# Editing a nanobody against a gene transfer agent family protein

The starting design is a 123-residue nanobody that sits mainly against helices of its target, a bacterial gene transfer agent family protein.

Target sequence: MSEANPDRGEHELPLGRRTYLLRPSFAAITAIERKTERALPELIRMGNSGTMPLAIAGIVAAELVKAGAGDDDLTRRVSAAKMGEMIFERGIAPAVARLTLCLLDAATGGRDAQGEAKAVATQTDEDDATAE

Starting design: QLQLVETGGGLVKPGGSLRLSCVVSGFFFFAIRLAWVRQAPGKELEWVSTITVVDSKTYYEDSVRGRFTISTDNAKNTLYLQMSSLKPEDTAVYYCARNLTLNPRNIIALDPWGQGTQVTVSS

Computed backbone of the complex, before any changes:
């Protein structure tokens, strides 16, 4: 079972009984911008306002899921159309919310006290981000 | 535009309880990660609690864990902080704010903020 790694901005996207990892790598973000013809801030505004078209959500989901797939070949080949269909079938609102949070986390990255990008974090000072 | 409005502050005796509310408007509520932060007079801003609305995942600063509960009412676009077993050191202005980052304990990249509501715990 794969779990999201917050140190890399990863989120979970549950779609029915399957849960996909979303990873906002540089490659994923640039592919999203190219395929949607929208800059990352515009995509975030769409998500923040609840106005993201389903076709756009499908593209965003597909690229983030591919980036989070690791060695899972089927997941690495998922299409935007298939993701859009699953999002439609399984719940548009919560899916778009998770995509938006993942994009926002990519755009806002971690910064230290000097405003520089954080070093790779190890979760050492986080008490309980995931323990219920 | 995104607006956050806190209410529910007041004067309470040690050991008492209080519930703060934060009404959110102008935003897709599911897509919000929200934090409570507080500032006592003359002190630095302190993170209290965070919730990611879409999955209800919650986080607490050590000194409030077990005494404070963060929650949402998604139908009302409202964030709550239920405070119990209050102590004088909980006296502060409490703010709700949108957390822009992956770090639930973040107090630097919070935008926007509410106006704050005063909580005073004294005998």
């Amino acid at each position: 079972m794969s779990e999201a790694n917050p140190d890399r901005g990863e989120h979970e996207l549950p779609l029915g009984r399957r849960t996909y990892l979303l990873r906002p790598s540089f490659a994923a973000i640039t592919a999203i911008e190219r395929k949607t013809e929208r800059a990352l801030p515009e995509l975030i505004r769409m998500g923040n306002s609840g106005t993201m078209p389903l076709a756009i959500a499908g593209i965003v989901a597909a690229e983030l899921v591919k980036a989070g797939a690791g060695d899972d070949d089927l997941t690495r080949r998922v299409s935007a159309a298939k993701m859009g269909e699953m999002i439609f079938e399984r719940g548009i609102a919560p899916a778009v919310a998770r995509l938006t949070l993942c994009l926002l986390d990519a755009a806002t990255g971690g910064r230290d006290a000097q405003g520089e990008a954080k070093a790779v974090a190890t979760q050492t000072d986080e008490d309980d981000a995931t323990a219920e | 535009q995104l607006q956050l409005v806190e209410t529910g502050g007041g004067l309470v005796k040690p050991g008492g309880s209080l519930r703060l509310s934060c009404v959110v408007s102008g935003f897709f509520f599911f897509a919000i990660r929200l934090a409570w932060v507080r500032q006592a007079p003359g002190k630095e801003l302190e993170w209290v609690s965070t919730i990611t609305v879409v999955d209800s995942k919650t986080y607490y600063e050590d000194s409030v864990r077990g005494r404070f509960t963060i929650s949402t009412d998604n139908a009302k676009n409202t964030l709550y902080l239920q405070m119990s077993s209050l102590k004088p050191e909980d006296t502060a202005v409490y703010y709700c704010a949108r957390n822009l980052t992956l770090n639930p304990r973040n107090i630097i990249a919070l935008d926007p903020w509410g106006q704050g509501t005063q909580v005073t715990v004294s005998s």

Numbering is sequential along each chain and follows no antibody scheme. The structures and binding effects are computed, so they are plausible estimates rather than measurements.

In the binder's CDR1 loop, Phe27 rests on target Asn48. Phe28 makes a backbone-to-backbone hydrogen bond with that residue and lies against target Gly50, Ala93, Val96 and Ala97. Ala31 meets target Ala97 and Thr100, while Arg33 touches target Leu101 and forms a salt bridge with Asp105.

In CDR2, Val54 covers target Pro94, Ala97 and Arg98. In CDR3, the binder's own Arg98 hydrogen-bonds to target Asn48, and the backbones of Leu100 and Leu102 bond to target Thr108 and Asp105, respectively.

## 1. L102P/R105S

Problem: How does predicted binding shift, if at all, with L102P/R105S?

Solution: It shifts sharply upward, and both edits are carried forward.

In CDR3, Leu102 touches target Gly9 and Asp105. Pro102 keeps only the packing against Asp105, without the backbone hydrogen bond. Neither Arg105 nor Ser105 of the binder holds a steady contact. The pose moves, and binder Arg98 loses its bond to target Asn48. These losses do not explain the gain, and neither edit can be credited alone.

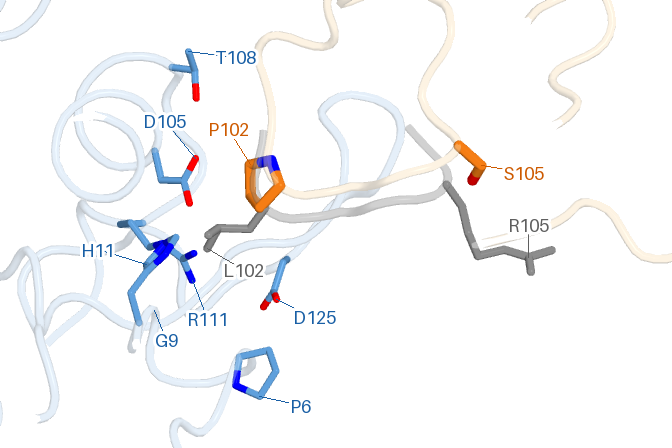
L102P/R105S, with old side chains in gray, new ones in orange and target residues, including Gly9, Asp105 and Thr108, in blue. Dashes in these pictures mark polar contacts in a single prediction; the text follows the consensus of the predictions, so the two can differ.

## 2. F28Y/D55S

Problem: If we introduce F28Y/D55S, does predicted binding go down?

Solution: Yes, it is predicted to drop, and neither edit is kept.

In CDR1, Tyr28 retains the backbone bond to target Asn48, still touches Ala93 and adds a hydrogen bond to its backbone. However, it loses phenylalanine's packing against Gly50, Val96 and Ala97. In CDR2, Asp55 and Ser55 both only graze target Arg98. The hydroxyl may unseat the ring from its nonpolar patch, though the two edits are not tested separately.

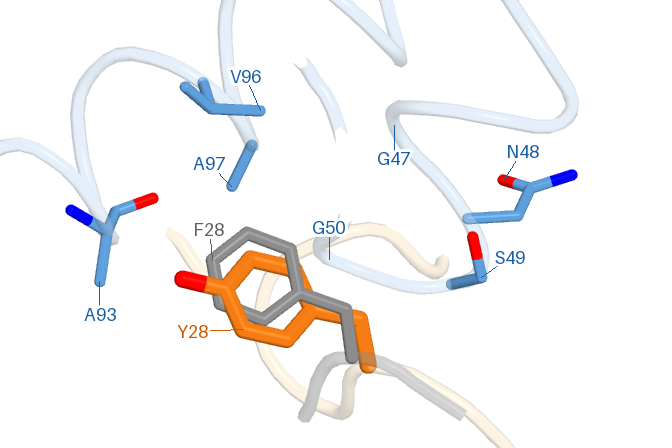
F28Y beside target Asn48, Gly50, Ala93, Val96 and Ala97.

## 3. F30V

Problem: How does F30V affect the computed favorability of binding?

Solution: It goes down, so Phe30 stays.

This CDR1 phenylalanine brushes target Ala93, Pro94 and Ala97, whereas valine settles against Ala97 alone. The pose changes, and binder Arg98 regains its bond to target Asn48. The short, branched valine may lack the reach to cover Ala93 and Pro94.

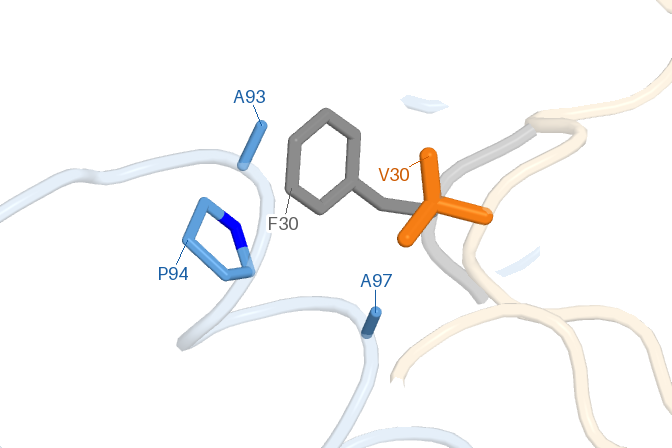
F30V beside target Ala93, Pro94 and Ala97.

## 4. F30V/T101L

Problem: True or false: F30V/T101L is predicted to cost the nanobody some binding.

Solution: True, and the predicted loss is large. Both edits are set aside.

Val30 again rests on target Ala97 in an altered pose. In CDR3, Thr101 lightly touches target Asp105 and Thr108, while its leucine replacement sits against Thr108. Since F30V alone costs less, T101L probably adds to the damage here, perhaps because a larger, nonpolar side chain suits these polar neighbors poorly.

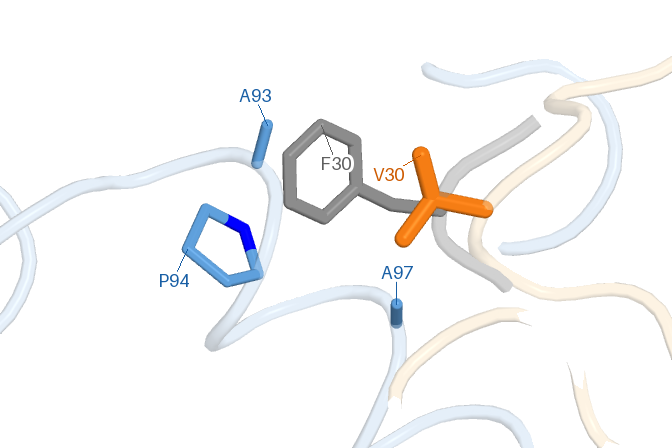
The F30V edit of this pair, with target Ala93, Pro94 and Ala97.

## 5. R98N

Problem: The R98N variant and the best design so far are predicted to bind about equally. True or false?

Solution: False; the variant is predicted to bind worse and is dropped.

In CDR3, binder Arg98 just reaches target Asn48 and Leu104. The shorter asparagine makes no lasting contact, and the binder repositions. Arginine's length or charge may help hold the pose, although such light contacts leave the reason uncertain.

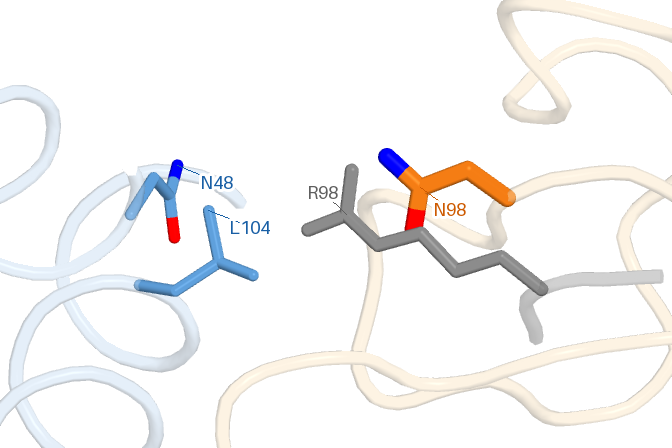
R98N with target Asn48 and Leu104.

## 6. R33N

Problem: Does R33N make the nanobody bind better in the prediction?

Solution: No, predicted binding is far worse, and Arg33 stays.

This CDR1 arginine lies against target Leu101 and pairs with the negative charge of Asp105. With asparagine, the binder cannot be placed reliably, so its new contacts are unknown. A short, neutral side chain cannot form the salt bridge, which is the likely cause.

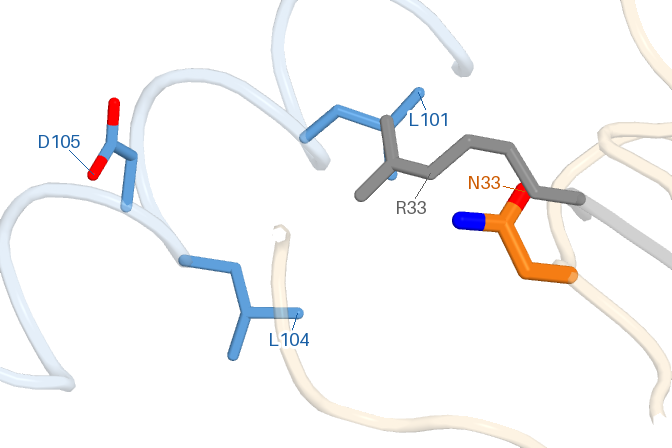
R33N with target Leu101, Leu104 and Asp105.

## 7. N106L

Problem: What shift in modelled binding, if any, comes with N106L?

Solution: There is essentially none, and the edit is not kept.

Neither asparagine nor leucine at this CDR3 position stays in contact with the target. The pose does move, but the side chain appears to contribute little to the interface.

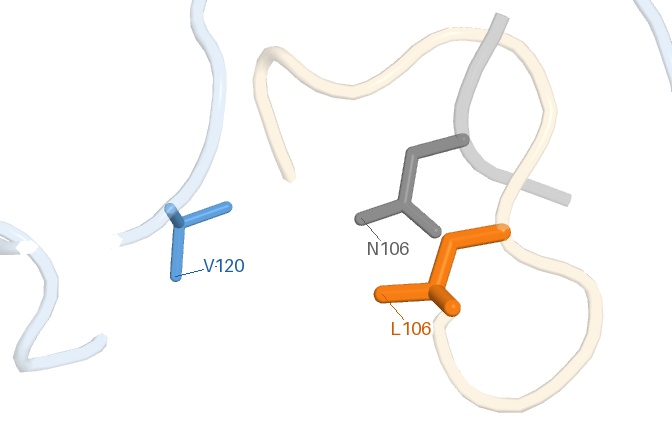
N106L with target Val120.

## 8. D55Y

Problem: If we introduce D55Y, does predicted binding fall?

Solution: No, it is predicted to rise, and D55Y joins the best design so far.

In CDR2, Asp55 only skims target Arg98. Tyr55 packs against target Pro6, His11 and Arg98, and hydrogen-bonds to His11. The long aromatic side chain seems to bridge the target's N-terminal loop and a helix, which may be worth more than a negative charge loosely placed near arginine.

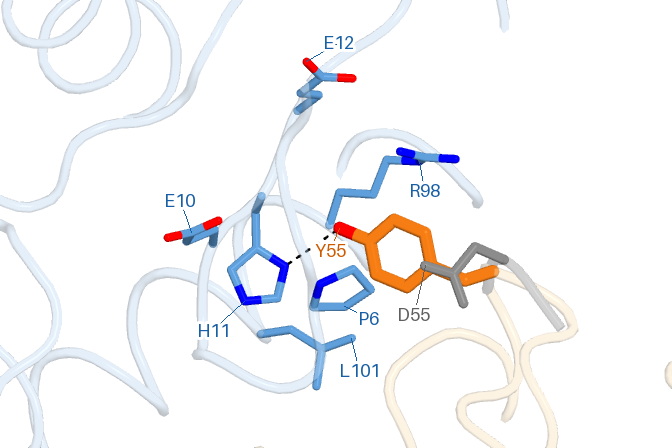
D55Y among target Pro6, His11, Arg98 and Leu101.

## 9. L100F

Problem: What does L100F do to the computed favorability of binding?

Solution: It lowers it, so Leu100 stays.

In CDR3, Leu100 makes glancing contact with target Leu104, Asp105 and Thr108, while phenylalanine grazes only Leu104 and Thr108. New hydrogen bonds link binder Arg33 to the backbone of target Pro6, and binder Thr52 to target Asp7. The ring adds bulk without closer packing, but the contacts do not clearly explain the loss.

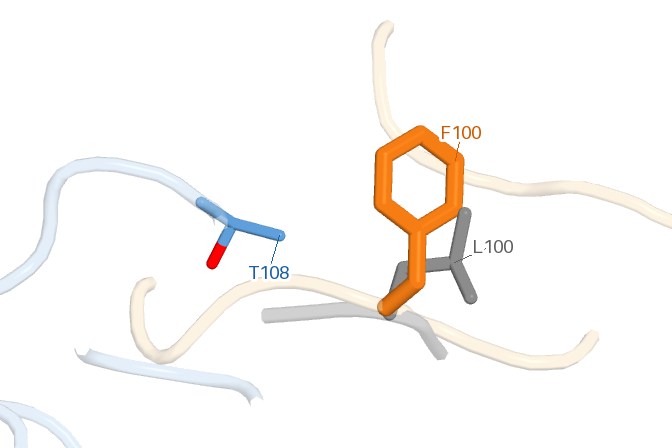
L100F beside target Thr108.

## 10. F30L

Problem: True or false: F30L is expected to cost some binding.

Solution: False; it gains predicted binding and is carried forward.

In the best design so far, Phe30 of CDR1 rests on target Ala93. Leucine covers both Ala93 and Pro94. It may fit this nonpolar stretch of helix more closely than a flat ring does, while offering the reach that valine lacks.

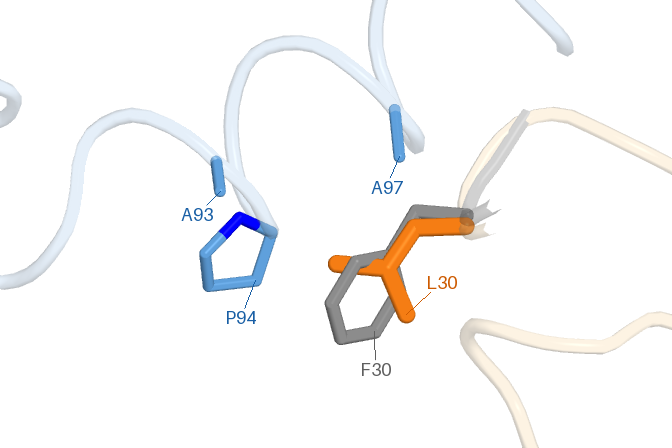
F30L with target Ala93, Pro94 and Ala97, the old binder laid onto the new pose.

## 11. I108G

Problem: The I108G variant and the best design so far have about equal predicted binding. True or false?

Solution: True, they are predicted to be about equal, and Ile108 stays.

Neither residue at this CDR3 position steadily engages the target, which probably explains why removing the side chain is tolerated. Elsewhere, binder Arg33 picks up contact with target Leu101, without evident benefit.

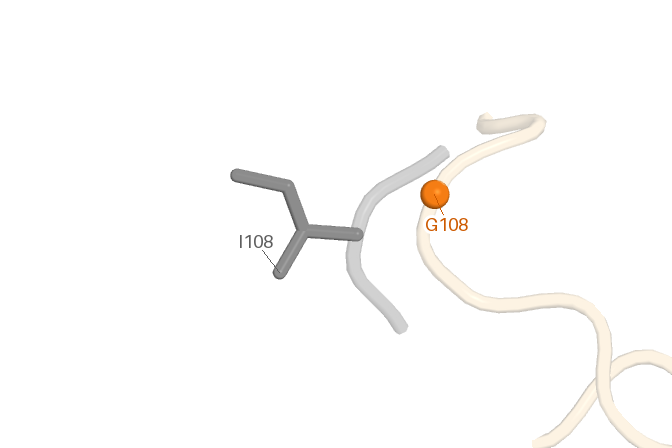
I108G, with no target residue near enough to be drawn.

## 12. S56T

Problem: Does S56T improve predicted binding?

Solution: No, it stays about the same, and the edit is left out.

Neither serine nor threonine at this CDR2 position keeps hold of the target, so the added methyl group seems to matter little. Binder Arg33 gains contact with target Leu101, and binder Pro102 with target Asp7 and Arg8, to no clear effect.

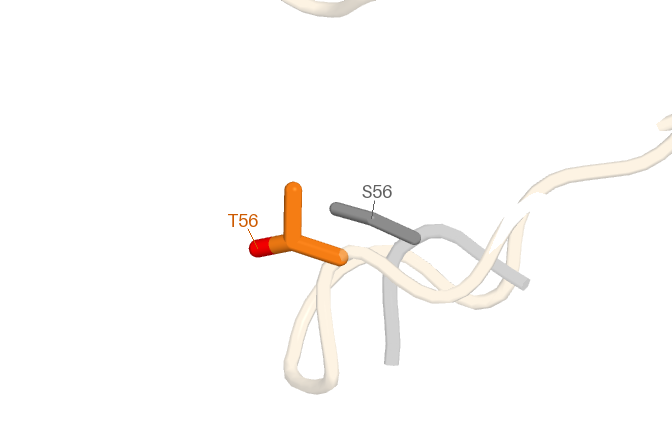
S56T, with no target residue close enough to show.

## 13. K57Y

Problem: How does predicted binding move, if at all, with K57Y?

Solution: It moves downward, so Lys57 stays.

This CDR2 lysine has no stable target contact, whereas tyrosine leans on target Glu10 and the pose changes. The new contact may draw the binder out of position. Alternatively, losing a positive charge near this acidic loop may remove a longer-range attraction.

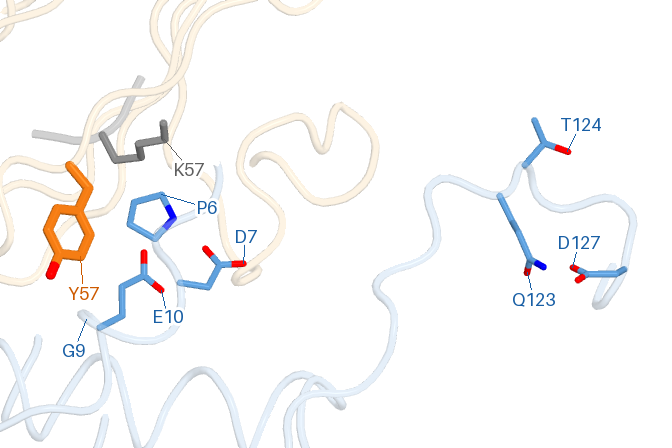
K57Y with target residues including Asp7, Glu10 and Asp127.

## 14. F28W

Problem: If we introduce F28W, does modelled binding go down?

Solution: Yes, it is predicted to drop steeply, and Phe28 stays.

In CDR1, tryptophan keeps phenylalanine's backbone bond to target Asn48 and its packing against Gly50, Ala93, Val96 and Ala97. The contacts therefore do not explain the loss. One possibility is that the larger ring fits this site only with strain.

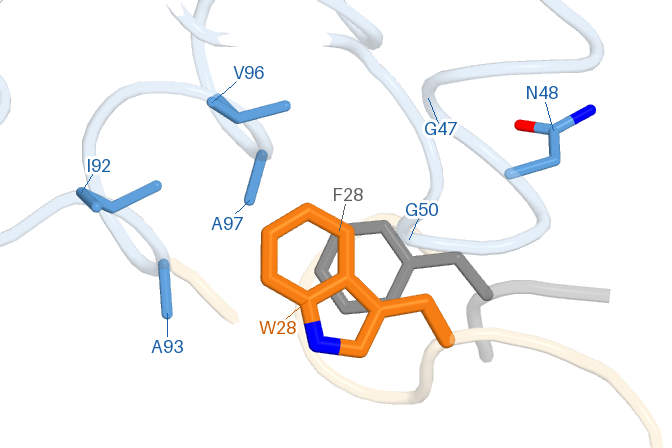
F28W among target Asn48, Gly50, Ala93, Val96 and Ala97.

## 15. P102Y

Problem: How is the computed favorability of binding affected by P102Y?

Solution: It is essentially unaffected, and Pro102 stays.

This CDR3 proline touches only target Asp105. Tyrosine also reaches target Asp7, Arg8, Gly9 and Gly110, and hydrogen-bonds to the backbones of Gly110 and Lys118. Binder Arg33 gains contact with target Leu101 as well. The cost of ordering these groups and stripping water from them may offset the added contacts.

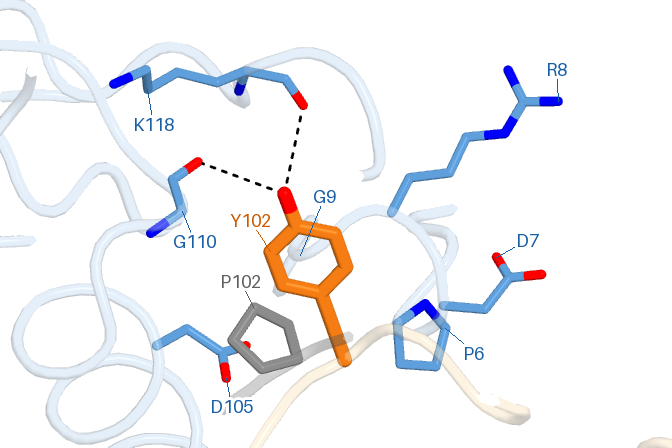
P102Y among target Asp7, Arg8, Gly9, Asp105, Gly110 and Lys118.

## The resulting design

The best design overall carries F30L/D55Y/L102P/R105S. It is predicted to bind far better than the start, and its interface is modelled with confidence.

Final sequence: QLQLVETGGGLVKPGGSLRLSCVVSGFFFLAIRLAWVRQAPGKELEWVSTITVVYSKTYYEDSVRGRFTISTDNAKNTLYLQMSSLKPEDTAVYYCARNLTPNPSNIIALDPWGQGTQVTVSS

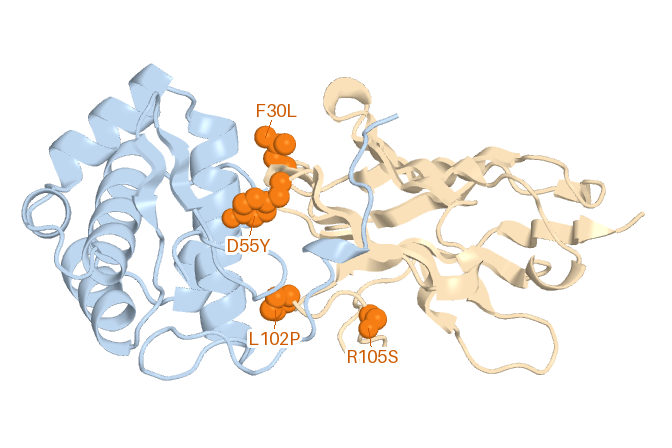
The whole final complex, with the target in pale blue, the binder in pale orange and side chains that differ from the start as orange spheres.

## What this target wants from a binder

The predictions favor nonpolar side chains of the right size against target Ala93, Pro94, Val96 and Ala97. Binder Phe28, Leu30, Ala31 and Val54 cover this surface, with phenylalanine the best residue tried at 28 and leucine the best at 30.

Around that patch, they favor binder Arg33 for its salt bridge to target Asp105, and binder Tyr55, which in the final design bonds to target His11 and packs against His11, Arg98 and Leu101. Backbone hydrogen bonds tie binder Phe28 to target Asn48 and binder Leu100 to target Thr108. In CDR3, the predictions favor keeping Arg98 and Leu100 and adopting Pro102 with Ser105, though tyrosine serves about as well at 102.

They weigh most heavily against R33N, F28W and F30V/T101L, and also against F30V alone, F28Y/D55S, K57Y, R98N and L100F. The edits tried at binder positions 56, 106 and 108 make little difference. Extra contacts alone do not ensure better predicted binding, which seems to depend more on matching side-chain shape and charge to the target's helical face.